The target was the C-type lysozyme inhibitor domain-containing protein from Chromobacterium, and the binder was an antibody Fv whose heavy and light chains carry the prefixes H: and L:, while target residues have no prefix; each chain is numbered sequentially from its first residue.

Target sequence: MKAWKPALLGAALLGTAMAAVAEPVGEVMHTIKYRCNGSKMVVVEYPKPEQDSSAAIRLNWNNHHYRLTPAKVAQGERYVSQQLIWSLRDEQARLTTRGGRVLAQDCREMQLPASGS

Starting binder, the first parent: VH: DVQLQESGPSLVKPSQTLSLTCSVTGDSITNDEWSWIRKFPGNRLEYMGYVLSSTNADYNPSLKSRISITRDTSKNQYYLDLNSVTTEDTATYYCANDADRYWGQGTLVTVSA VL: DIVLTQSPATLSVTPGNSVSLSCRASQSISNYLHWYQQKSHESPRLLIKFASTRLSGIPSRFSGSGSGTDFTLSINSVETEDFGMYFCQQLQTAVTTFGGGTKLEIK

This is the structural model for those sequences.
């Protein structure tokens, strides 16, 4: 009488499924806020260097989140999606639409209040 | 192939709201920004605004108190509402996308008593 | 607002001759300028993006040049199908602006 013991493995299987669903998504990000011309704001979450295998960023523009992936460029950094392009060069950034409309320009990282070194 | 087609009334009375629809085929409206542009008698073009998402739109400051651009992703359509029209709003209205690379055929709207 | 001033307002030309159309911006727009052609009863057609990049399918007699505030559309050896309106558009701002247009007509 040994066929009913798989119920504990079934419970472990259910527990495994629940643990897989409950396991935290390992997106460790650091957030940078940018102030742009015209008092516009862009907020970007970058993967930390230790965990940059995905290389995708999350960008907040006007209370909407966008996921952008890296694109090849000769200098600086460029991230693209179906709607938006985020470009960084020489400590400035620019947000454009895919077709080239400039949404925010001269974006610079906001400095945190000085707290000493 | 992306195609855009404007639809709506060709005649609107002063003080009413002008409501137009742009129907999009060949792409999802979640994949781009979507514009309204109008051409006045005398060949002057005016950019009216665009929509990027349900709450992310920008409008020409000269129209900002009267204009709304919205979208319905389930119908793959986006809309223009222009309130309190006058005869000066008589124009051909275009929908467009991809930084105004692709345009609809345009629809003439006359504002007249 | 960025104002684009196109000149001349009307340009009369005999087919086969070359022309230049001017667009001037009230402030620098870098290379964020598009050129459009609009024939009677048609929608505008994008010819040149980013001041100088000709779109695929646009005849090589069309070319764009300039940056900053001073831009030119050149049409080398105008053909009869080229007559119509030409507009510039700046994309340096999210709410873009158009120039007043140049009408290219047969002399």
């Amino acid at each position: 009488m040994k066929a009913w013991k798989p119920a504990l493995l079934g419970a472990a299987l259910l527990g495994t499924a629940m643990a897989a669903v409950a396991e935290p998504v390992g997106e460790v990000m650091h957030t940078i806020k940018y102030r742009c011309n015209g008092s516009k704001m862009v907020v970007v979450e970058y993967p930390k260097p230790e965990q940059d295998s995905s290389a995708a960023i999350r960008l907040n523009w006007n209370n909407h989140h966008y996921r952008l992936t890296p694109a090849k460029v000769a200098q600086g950094e460029r991230y693209v999606s179906q709607q938006l392009i985020w470009s960084l060069r020489d400590e400035q950034a620019r947000l454009t639409t895919r077709g080239g409309r400039v949404l925010a320009q001269d974006c610079r990282e906001m400095q945190l209040p000085a707290s000493g070194s | 192939d992306v195609q855009l087609q404007e639809s709506g009334p060709s005649l609107v009375k002063p003080s009413q709201t002008l409501s137009l629809t742009c129907s999009v085929t060949g792409d999802s409206i979640t994949n781009d920004e979507w514009s309204w542009i109008r051409k006045f008698p005398g060949n002057r073009l005016e950019y009216m605004g665009y929509v990027l998402s349900s709450t992310n739109a920008d409008y020409n400051p000269s129209l900002k108190s009267r204009i709304s651009i919205t979208r319905d992703t389930s119908k793959n359509q986006y809309y223009l509402d222009l309130n309190s029209v006058t005869t000066e709003d008589t124009a051909t209205y275009y929908c467009a996308n991809d930084a105004d690379r692709y345009w609809g055929q345009g629809t003439l709207v006359t504002v007249s008593a | 607002d960025i104002v684009l001033t196109q000149s001349p307002a009307t340009l009369s030309v005999t087919p086969g001759n070359s022309v230049s159309l001017s667009c001037r911006a009230s402030q620098s727009i870098s290379n964020y300028l598009h050129w459009y052609q609009q024939k009677s009863h048609e929608s505008p057609r994008l010819l040149i993006k980013f001041a100088s990049t000709r779109l695929s399918g646009i005849p090589s007699r069309f070319s764009g040049s300039g940056s900053g505030t001073d831009f030119t559309l050149s049409i080398n050896s105008v053909e009869t199908e080229d007559f119509g309106m030409y507009f510039c558009q700046q994309l340096q701002t999210a709410v873009t602006t158009f120039g007043g247009g140049t009408k290219l007509e047969i002399k």

Every structure and every outcome described here was computed by a prediction model, and none has been tested at the bench.

The first design carried a single mutation in CDR-H2, L to T at position H:52. In the parent, H:L52 packed against Y66, on a strand of the target, and Q83, in a neighboring loop. Engineered into the parent, the mutation was predicted to loosen binding to the target, so the parent was kept. H:T52 made no lasting contact of its own. H:D98 gained a hydrogen bond to T97 and a salt bridge with R101, but H:E33, H:S35 and H:Y47 each lost a hydrogen bond. The likely reason was the loss of greasy bulk, since threonine is smaller and more polar than leucine.

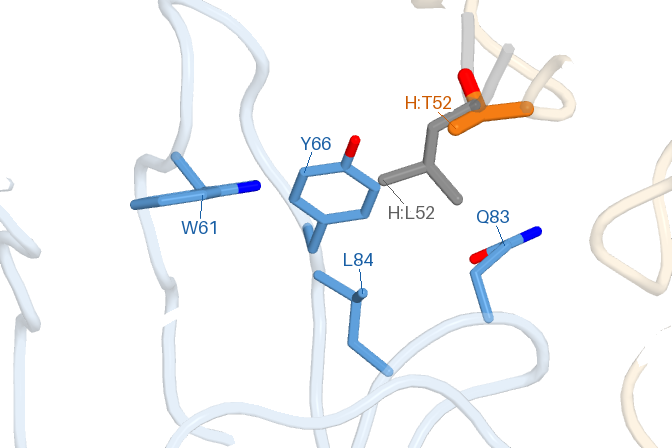
H: L to T at position 52, with the old side chain in gray, the new one in orange and target residues W61, Y66, Q83 and L84 in blue. Here and below, any dashes link polar atoms that lie close in one sampled model; the description keeps to bonds found in a majority of the models.

The next design paired A to V at position H:99, in CDR-H3, with L to M at position L:91, in CDR-L3. H:A99 had packed on G99 of the target, and L:L91 had sat at the edge of R101 and V102. The double variant's modeled grip on the target was looser than before, and the parent stayed in place. The model did not settle on a trustworthy placement for either new side chain, so there were no contacts to interpret. Valine's extra bulk may have suited the site beside G99 poorly, but the two mutations were not separated.

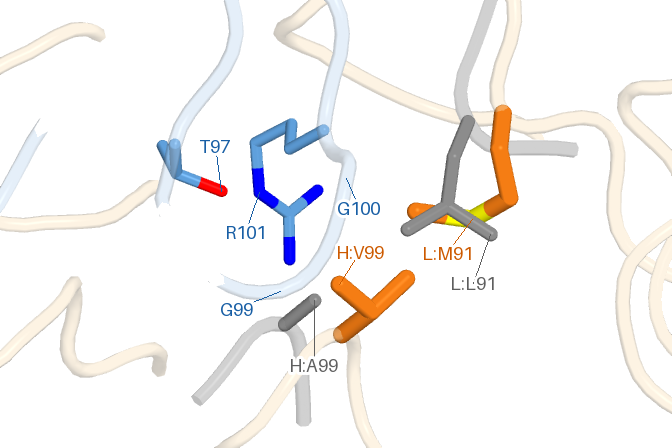
H: A to V at position 99 and L: L to M at position 91, shown with target residues T97, G99, G100 and R101.

Another design changed the same heavy-chain position in the opposite direction, A to G at position H:99, together with T to S at position L:96 in CDR-L3. In the parent, H:A99 packed on G99, while L:T96 only grazed R101. When the pair was modeled, the complex with the target was predicted to be stabilized, and this design became the parent. H:G99 now lay only at the fringe of G99 and R101, whereas L:S96 formed a hydrogen bond to R101. Elsewhere, H:S35 and H:S53 lost hydrogen bonds to R101 and H64, and H:N56 no longer packed on N62. The new polar contact with R101 may have helped, as may the smaller residue at H:99; the pair did not show which mattered.

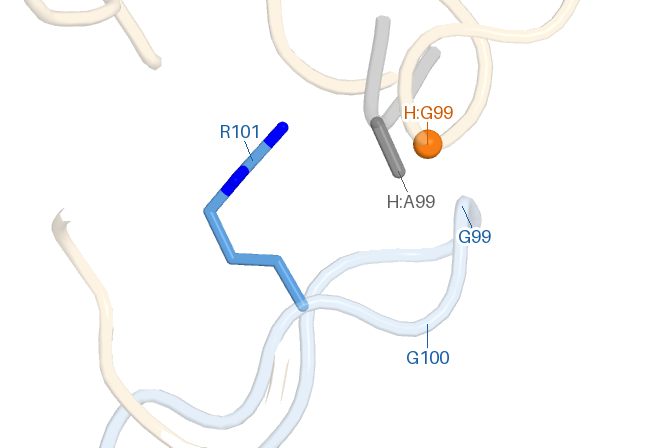
H: A to G at position 99, near target residues G99, G100 and R101.

The next mutation was L to V at position H:52. In the new parent, H:L52 packed on Q83. Engineered into the parent, the mutation was predicted to loosen binding severely, and it was not kept. H:V52 still packed on Q83, and the only listed loss was the packing of H:N56 on H64. Valine is smaller than leucine, so reduced bulk may again have contributed, but the contacts did not account for so large a drop.

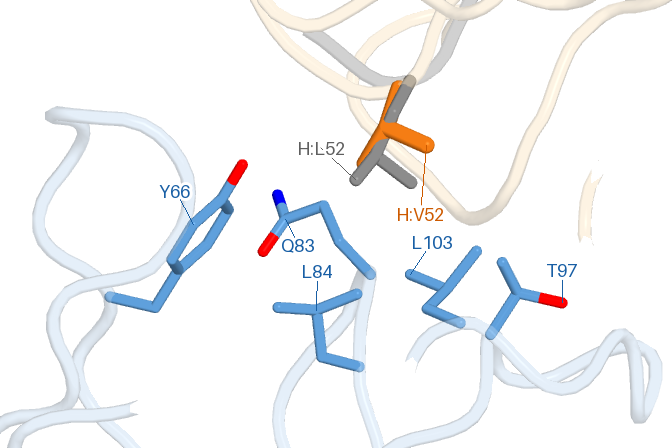
H: L to V at position 52, with target residues Y66, Q83, L84, T97 and L103.

Two residues along the same loop, the following design carried S to P at position H:54. H:S54 had made no lasting contact with the target. The variant's modeled grip was no tighter or looser than before, and the parent was retained. H:P54 came just within reach of H64, while H:N56 lost its packing on that same histidine. With little gained or lost, a neutral result was unsurprising.

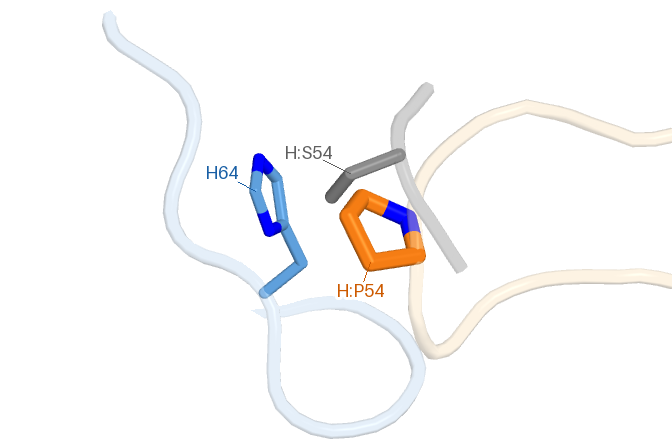
H: S to P at position 54, beside target residue H64.

A double mutation came next: E to L at position H:33, in CDR-H1, and S to W at position H:53, in CDR-H2. H:E33 had packed on T97, hydrogen-bonded to it and formed a salt bridge with R101; H:S53 had only skimmed H64 and Y66. When the pair was modeled, the complex was predicted to be destabilized, and the parent stood. H:W53 packed on Y66, Q83 and L84, and H:D98 picked up contacts with T97 and G99. H:L33, however, kept only marginal contact with T97, R101 and L103, and H:D32, H:T55 and H:N56 each lost a contact. Removing a negative charge that faced R101 was a plausible cause, although the tryptophan's share could not be told apart.

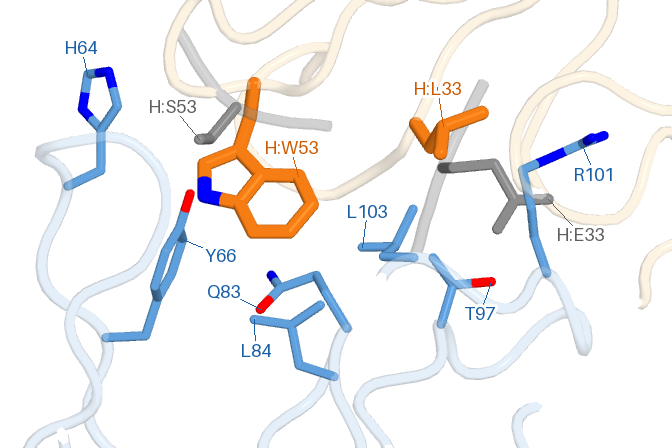
H: E to L at position 33 and S to W at position 53, with target residues H64, Y66, Q83, L84, T97, R101 and L103.

On the light chain, one design carried Q to L at position L:92, in CDR-L3. L:Q92 had formed a hydrogen bond to Q105, in a target loop. Engineered into the parent, the mutation was predicted to preserve binding, and the parent was unchanged. L:L92 gave up the hydrogen bond but packed on V102 and Q105, and on the heavy chain H:S53 regained a hydrogen bond to H64 and H:N56 its packing on N62. Hydrophobic contact had probably made up for the lost polar one.

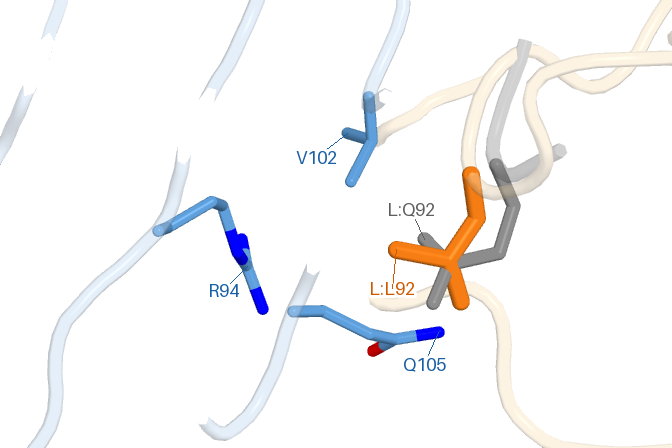
L: Q to L at position 92, near target residues R94, V102 and Q105.

The next design combined N to L at position H:31, in CDR-H1, with F to Y at position L:50, in CDR-L2. H:N31 had packed on Q82, and L:F50 on G100. The double variant's grip on the target was predicted to be far looser than before, and it was set aside. H:L31 still packed on Q82, but L:Y50 kept only slight contact with G99 and G100. The weaker packing at G100 may have contributed, yet it seemed a small change for so large a loss, and the two mutations were not tested apart.

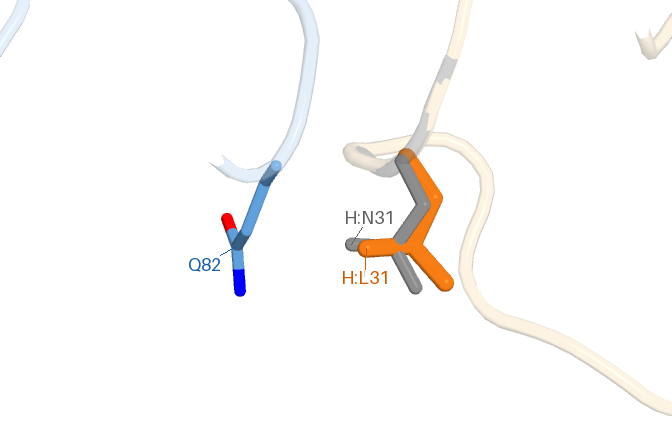
H: N to L at position 31, beside target residue Q82.

Both positions from the earlier successful pair were then changed again: G to S at position H:99 and S to T at position L:96. In the parent, H:G99 lightly touched G99 and R101, and L:S96 hydrogen-bonded to R101. When the pair was modeled, the complex was predicted to be destabilized, and the parent remained. H:S99 was left with a marginal contact to G99, and L:T96 packed on R101 without the hydrogen bond. H:L52 and H:D98 gained contacts, but H:D32 lost its packing on R98, H:E33 its hydrogen bond to T97, and H:Y50 its packing on L103. The lost hydrogen bond to R101 may have mattered, as may the added size at H:99; again, the two could not be separated.

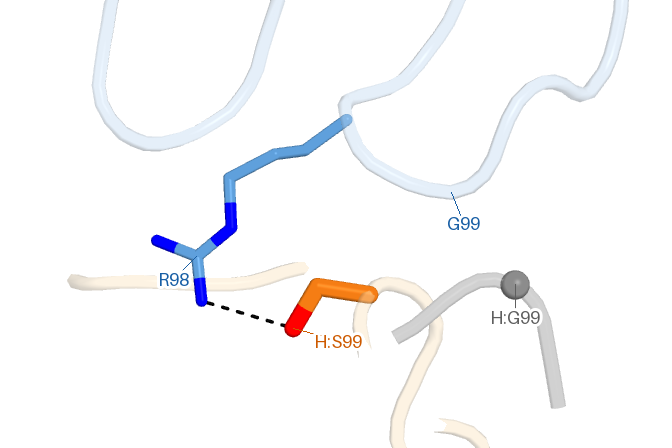
H: G to S at position 99, with the old binder laid onto the new pose, near target residues R98 and G99.

The following design joined E to D at position H:33 with S to R at position L:96. H:E33 held T97 and its salt bridge with R101, and L:S96 its hydrogen bond to R101. Engineered into the parent, the pair was predicted to loosen binding severely, and the parent was kept. H:D33 preserved the hydrogen bond to T97 and the salt bridge. L:R96, by contrast, placed a second positive charge close to R101, and the salt bridge between H:D100 and R101 disappeared. Repulsion between like charges was the likeliest reason, though the shorter acid at H:33 could not be cleared of blame.

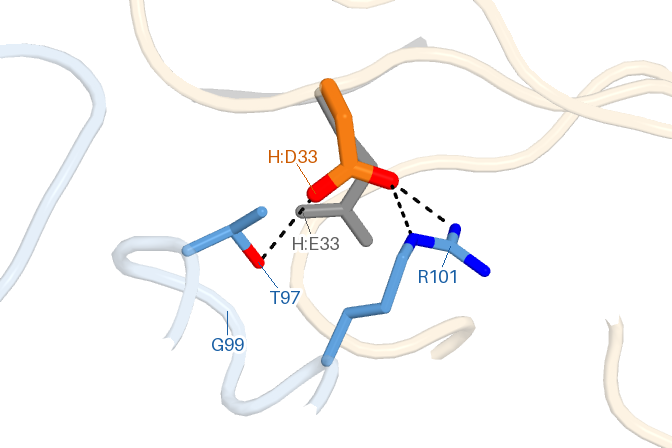
H: E to D at position 33, with target residues T97, G99 and R101.

Returning to CDR-H2, the next design carried T to S at position H:55. H:T55 had formed a hydrogen bond to H64, on a target strand. The variant's modeled grip on the target was tighter than before, and it became the parent. This came despite the loss of that bond: H:S55 only brushed H64, and H:D32 stopped packing on R98. Nearby, H:L52 packed on Y66, H:S53 hydrogen-bonded to Q83, and H:S54 to Y66. The smaller side chain may have let its neighbors settle closer to the target.

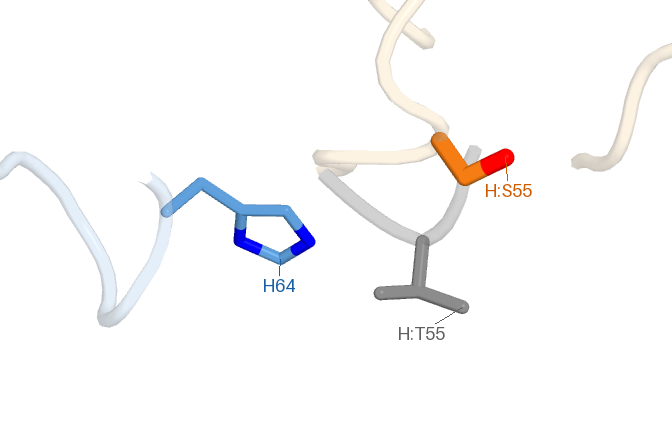
H: T to S at position 55, beside target residue H64.

Position L:92 was then changed from Q to Y. In the parent, L:Q92 packed on Q105 and hydrogen-bonded to it. When the mutation was modeled, the complex was predicted to be stabilized, and this design became the parent. L:Y92 kept both contacts and added a hydrogen bond from its backbone to Q105. The backbones of H:D32 and H:L52 also gained hydrogen bonds to Q83, while H:L52, H:S53 and H:S54 lost the contacts with Y66 and Q83 that had appeared in the previous design. Tyrosine probably suited the site because it combines a broad aromatic surface with a polar hydroxyl, where leucine had offered only greasy contact.

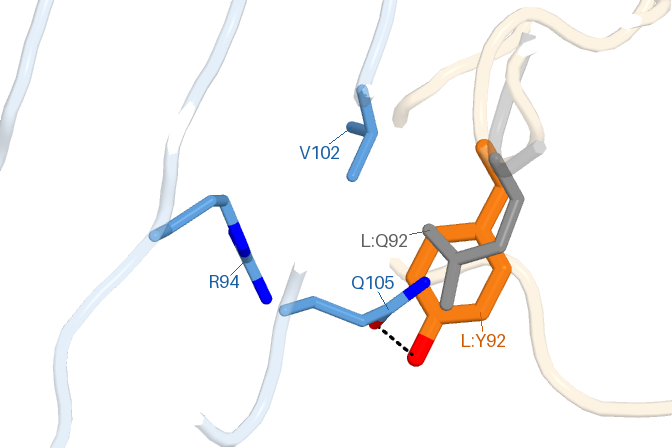
L: Q to Y at position 92, with target residues R94, V102 and Q105.

Next came a CDR-H2 pair, Y to I at position H:50 and S to T at position H:53. H:Y50 had packed on R101 and L103, and H:S53 had made slight contact with H64 and Y66. Engineered into the parent, the pair was predicted to loosen binding severely, and it was rejected. Neither new side chain could be placed reliably, so the contacts offered no explanation. Losing an aromatic ring beside R101 was a reasonable suspect, but the mutations were not separated.

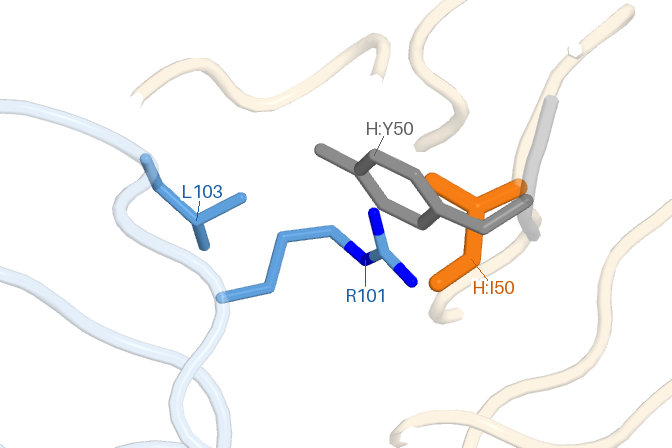
H: Y to I at position 50, near target residues R101 and L103.

A single light-chain mutation followed, F to H at position L:50. L:F50 had packed on G100. The variant's modeled grip on the target was looser than before, and the parent stayed. L:H50 hardly reached G100. H:S53 and H:S54 gained contacts with Q83 and Y66, but H:D32 and H:L52 lost their backbone hydrogen bonds to Q83, and H:L52 its packing on L84. Histidine is smaller and more polar than phenylalanine, which probably made it a poorer cover for G100.

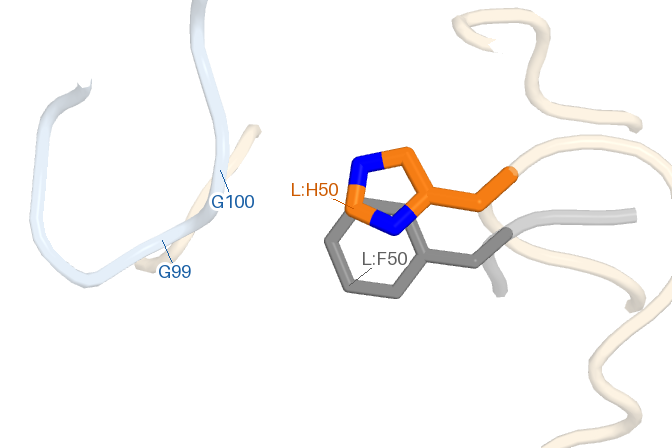
L: F to H at position 50, with target residues G99 and G100.

The next design carried L to V at position L:91. L:L91 had packed on R101, and its backbone had paired with that of V102 through a hydrogen bond. When the mutation was modeled, the complex was predicted to be severely destabilized, and the parent was retained. L:V91 kept only a faint contact with V102. H:D32 formed new contacts with R98 and G99, but the backbone hydrogen bonds from H:T30, H:D32 and H:L52 to Q83 were all lost. The shorter side chain probably left R101 less well covered.

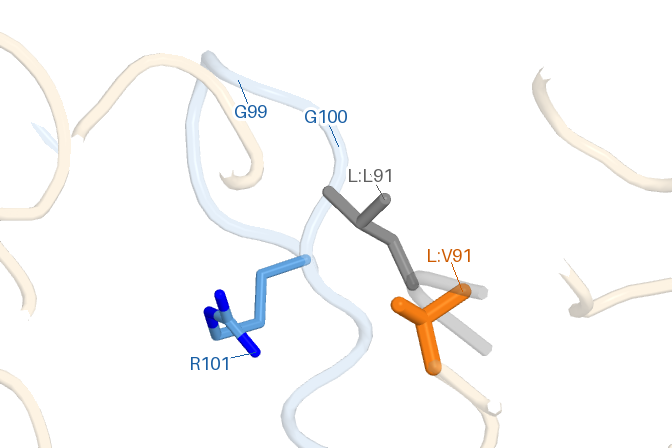
L: L to V at position 91, near target residues G99, G100 and R101.

At position L:32, in CDR-L1, Y was changed to L. L:Y32 had hydrogen-bonded to R94, on a target strand, and packed on both R94 and V102. Engineered into the parent, the mutation was predicted to loosen binding, and the parent was kept. L:L32 still packed on V102 but lost R94 altogether. Leucine has neither the hydroxyl nor the aromatic ring of tyrosine, which probably explained the loss.

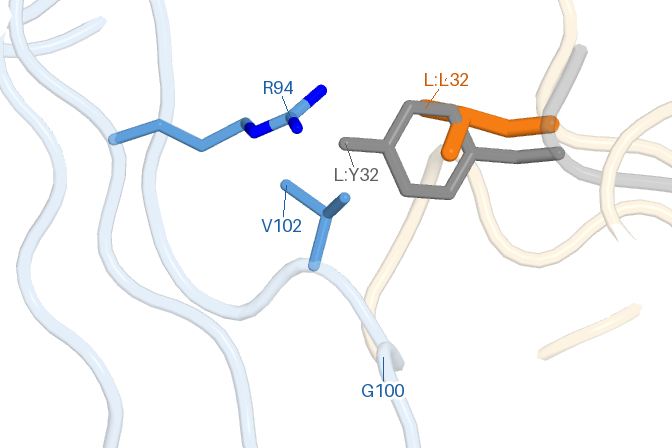
L: Y to L at position 32, with target residues R94, G100 and V102.

The best design overall was therefore the one that became the parent with L:Y92. It combined H:G99, L:S96, H:S55 and L:Y92, and was predicted to bind far more tightly than the starting binder.

Best design: VH: DVQLQESGPSLVKPSQTLSLTCSVTGDSITNDEWSWIRKFPGNRLEYMGYVLSSSNADYNPSLKSRISITRDTSKNQYYLDLNSVTTEDTATYYCANDGDRYWGQGTLVTVSA VL: DIVLTQSPATLSVTPGNSVSLSCRASQSISNYLHWYQQKSHESPRLLIKFASTRLSGIPSRFSGSGSGTDFTLSINSVETEDFGMYFCQQLYTAVSTFGGGTKLEIK

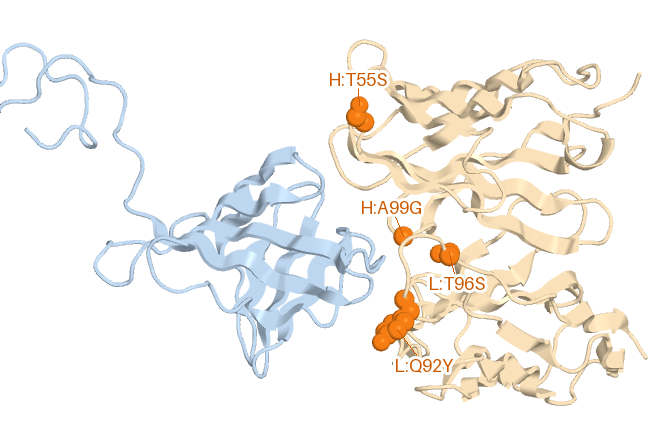
The whole final complex, with the target in pale blue, the binder in pale orange and the side chains that differ from the start as orange spheres.

The predictions favored a binder built around the target's positively charged loop, above all R101. Acids suited this region: H:E33 joined R101 to T97, and H:D100 formed a second salt bridge with R101, though H:D100 itself was never varied. Both designs that changed H:E33 were predicted to be worse, but each carried a second mutation, so the case for glutamate was strong rather than proven. A positive charge at L:96 looked like something to avoid; serine there, able to hydrogen-bond to R101, belonged to the best design.

Around that charged center, the predictions favored well-fitted bulk. Leucine was preferred at H:52, where both threonine and valine fared worse, and at L:91, where valine was costly and methionine appeared only in a losing pair. Phenylalanine at L:50 covered G100 better than histidine did, and tyrosine there appeared only in a losing pair. Tyrosine was favored at L:32, against R94 and V102, and at L:92, against Q105, where glutamine and leucine were about equal and both less favorable. Tyrosine at H:50 also seemed worth keeping, although its replacement was tested only alongside another change.

Small residues were favored in two places. Serine improved on threonine at H:55 even though a hydrogen bond was lost, a reminder that counting contacts does not settle an outcome. Glycine at H:99 belonged to the best design, while valine and serine there appeared in weaker ones, always with a partner mutation. For this target, the predictions therefore advised keeping the acids facing R101, the aromatic residues and leucines at their packing sites, and the small residues at H:55 and H:99, while avoiding added positive charge near R101 and trimmed side chains where the binder covers the surface.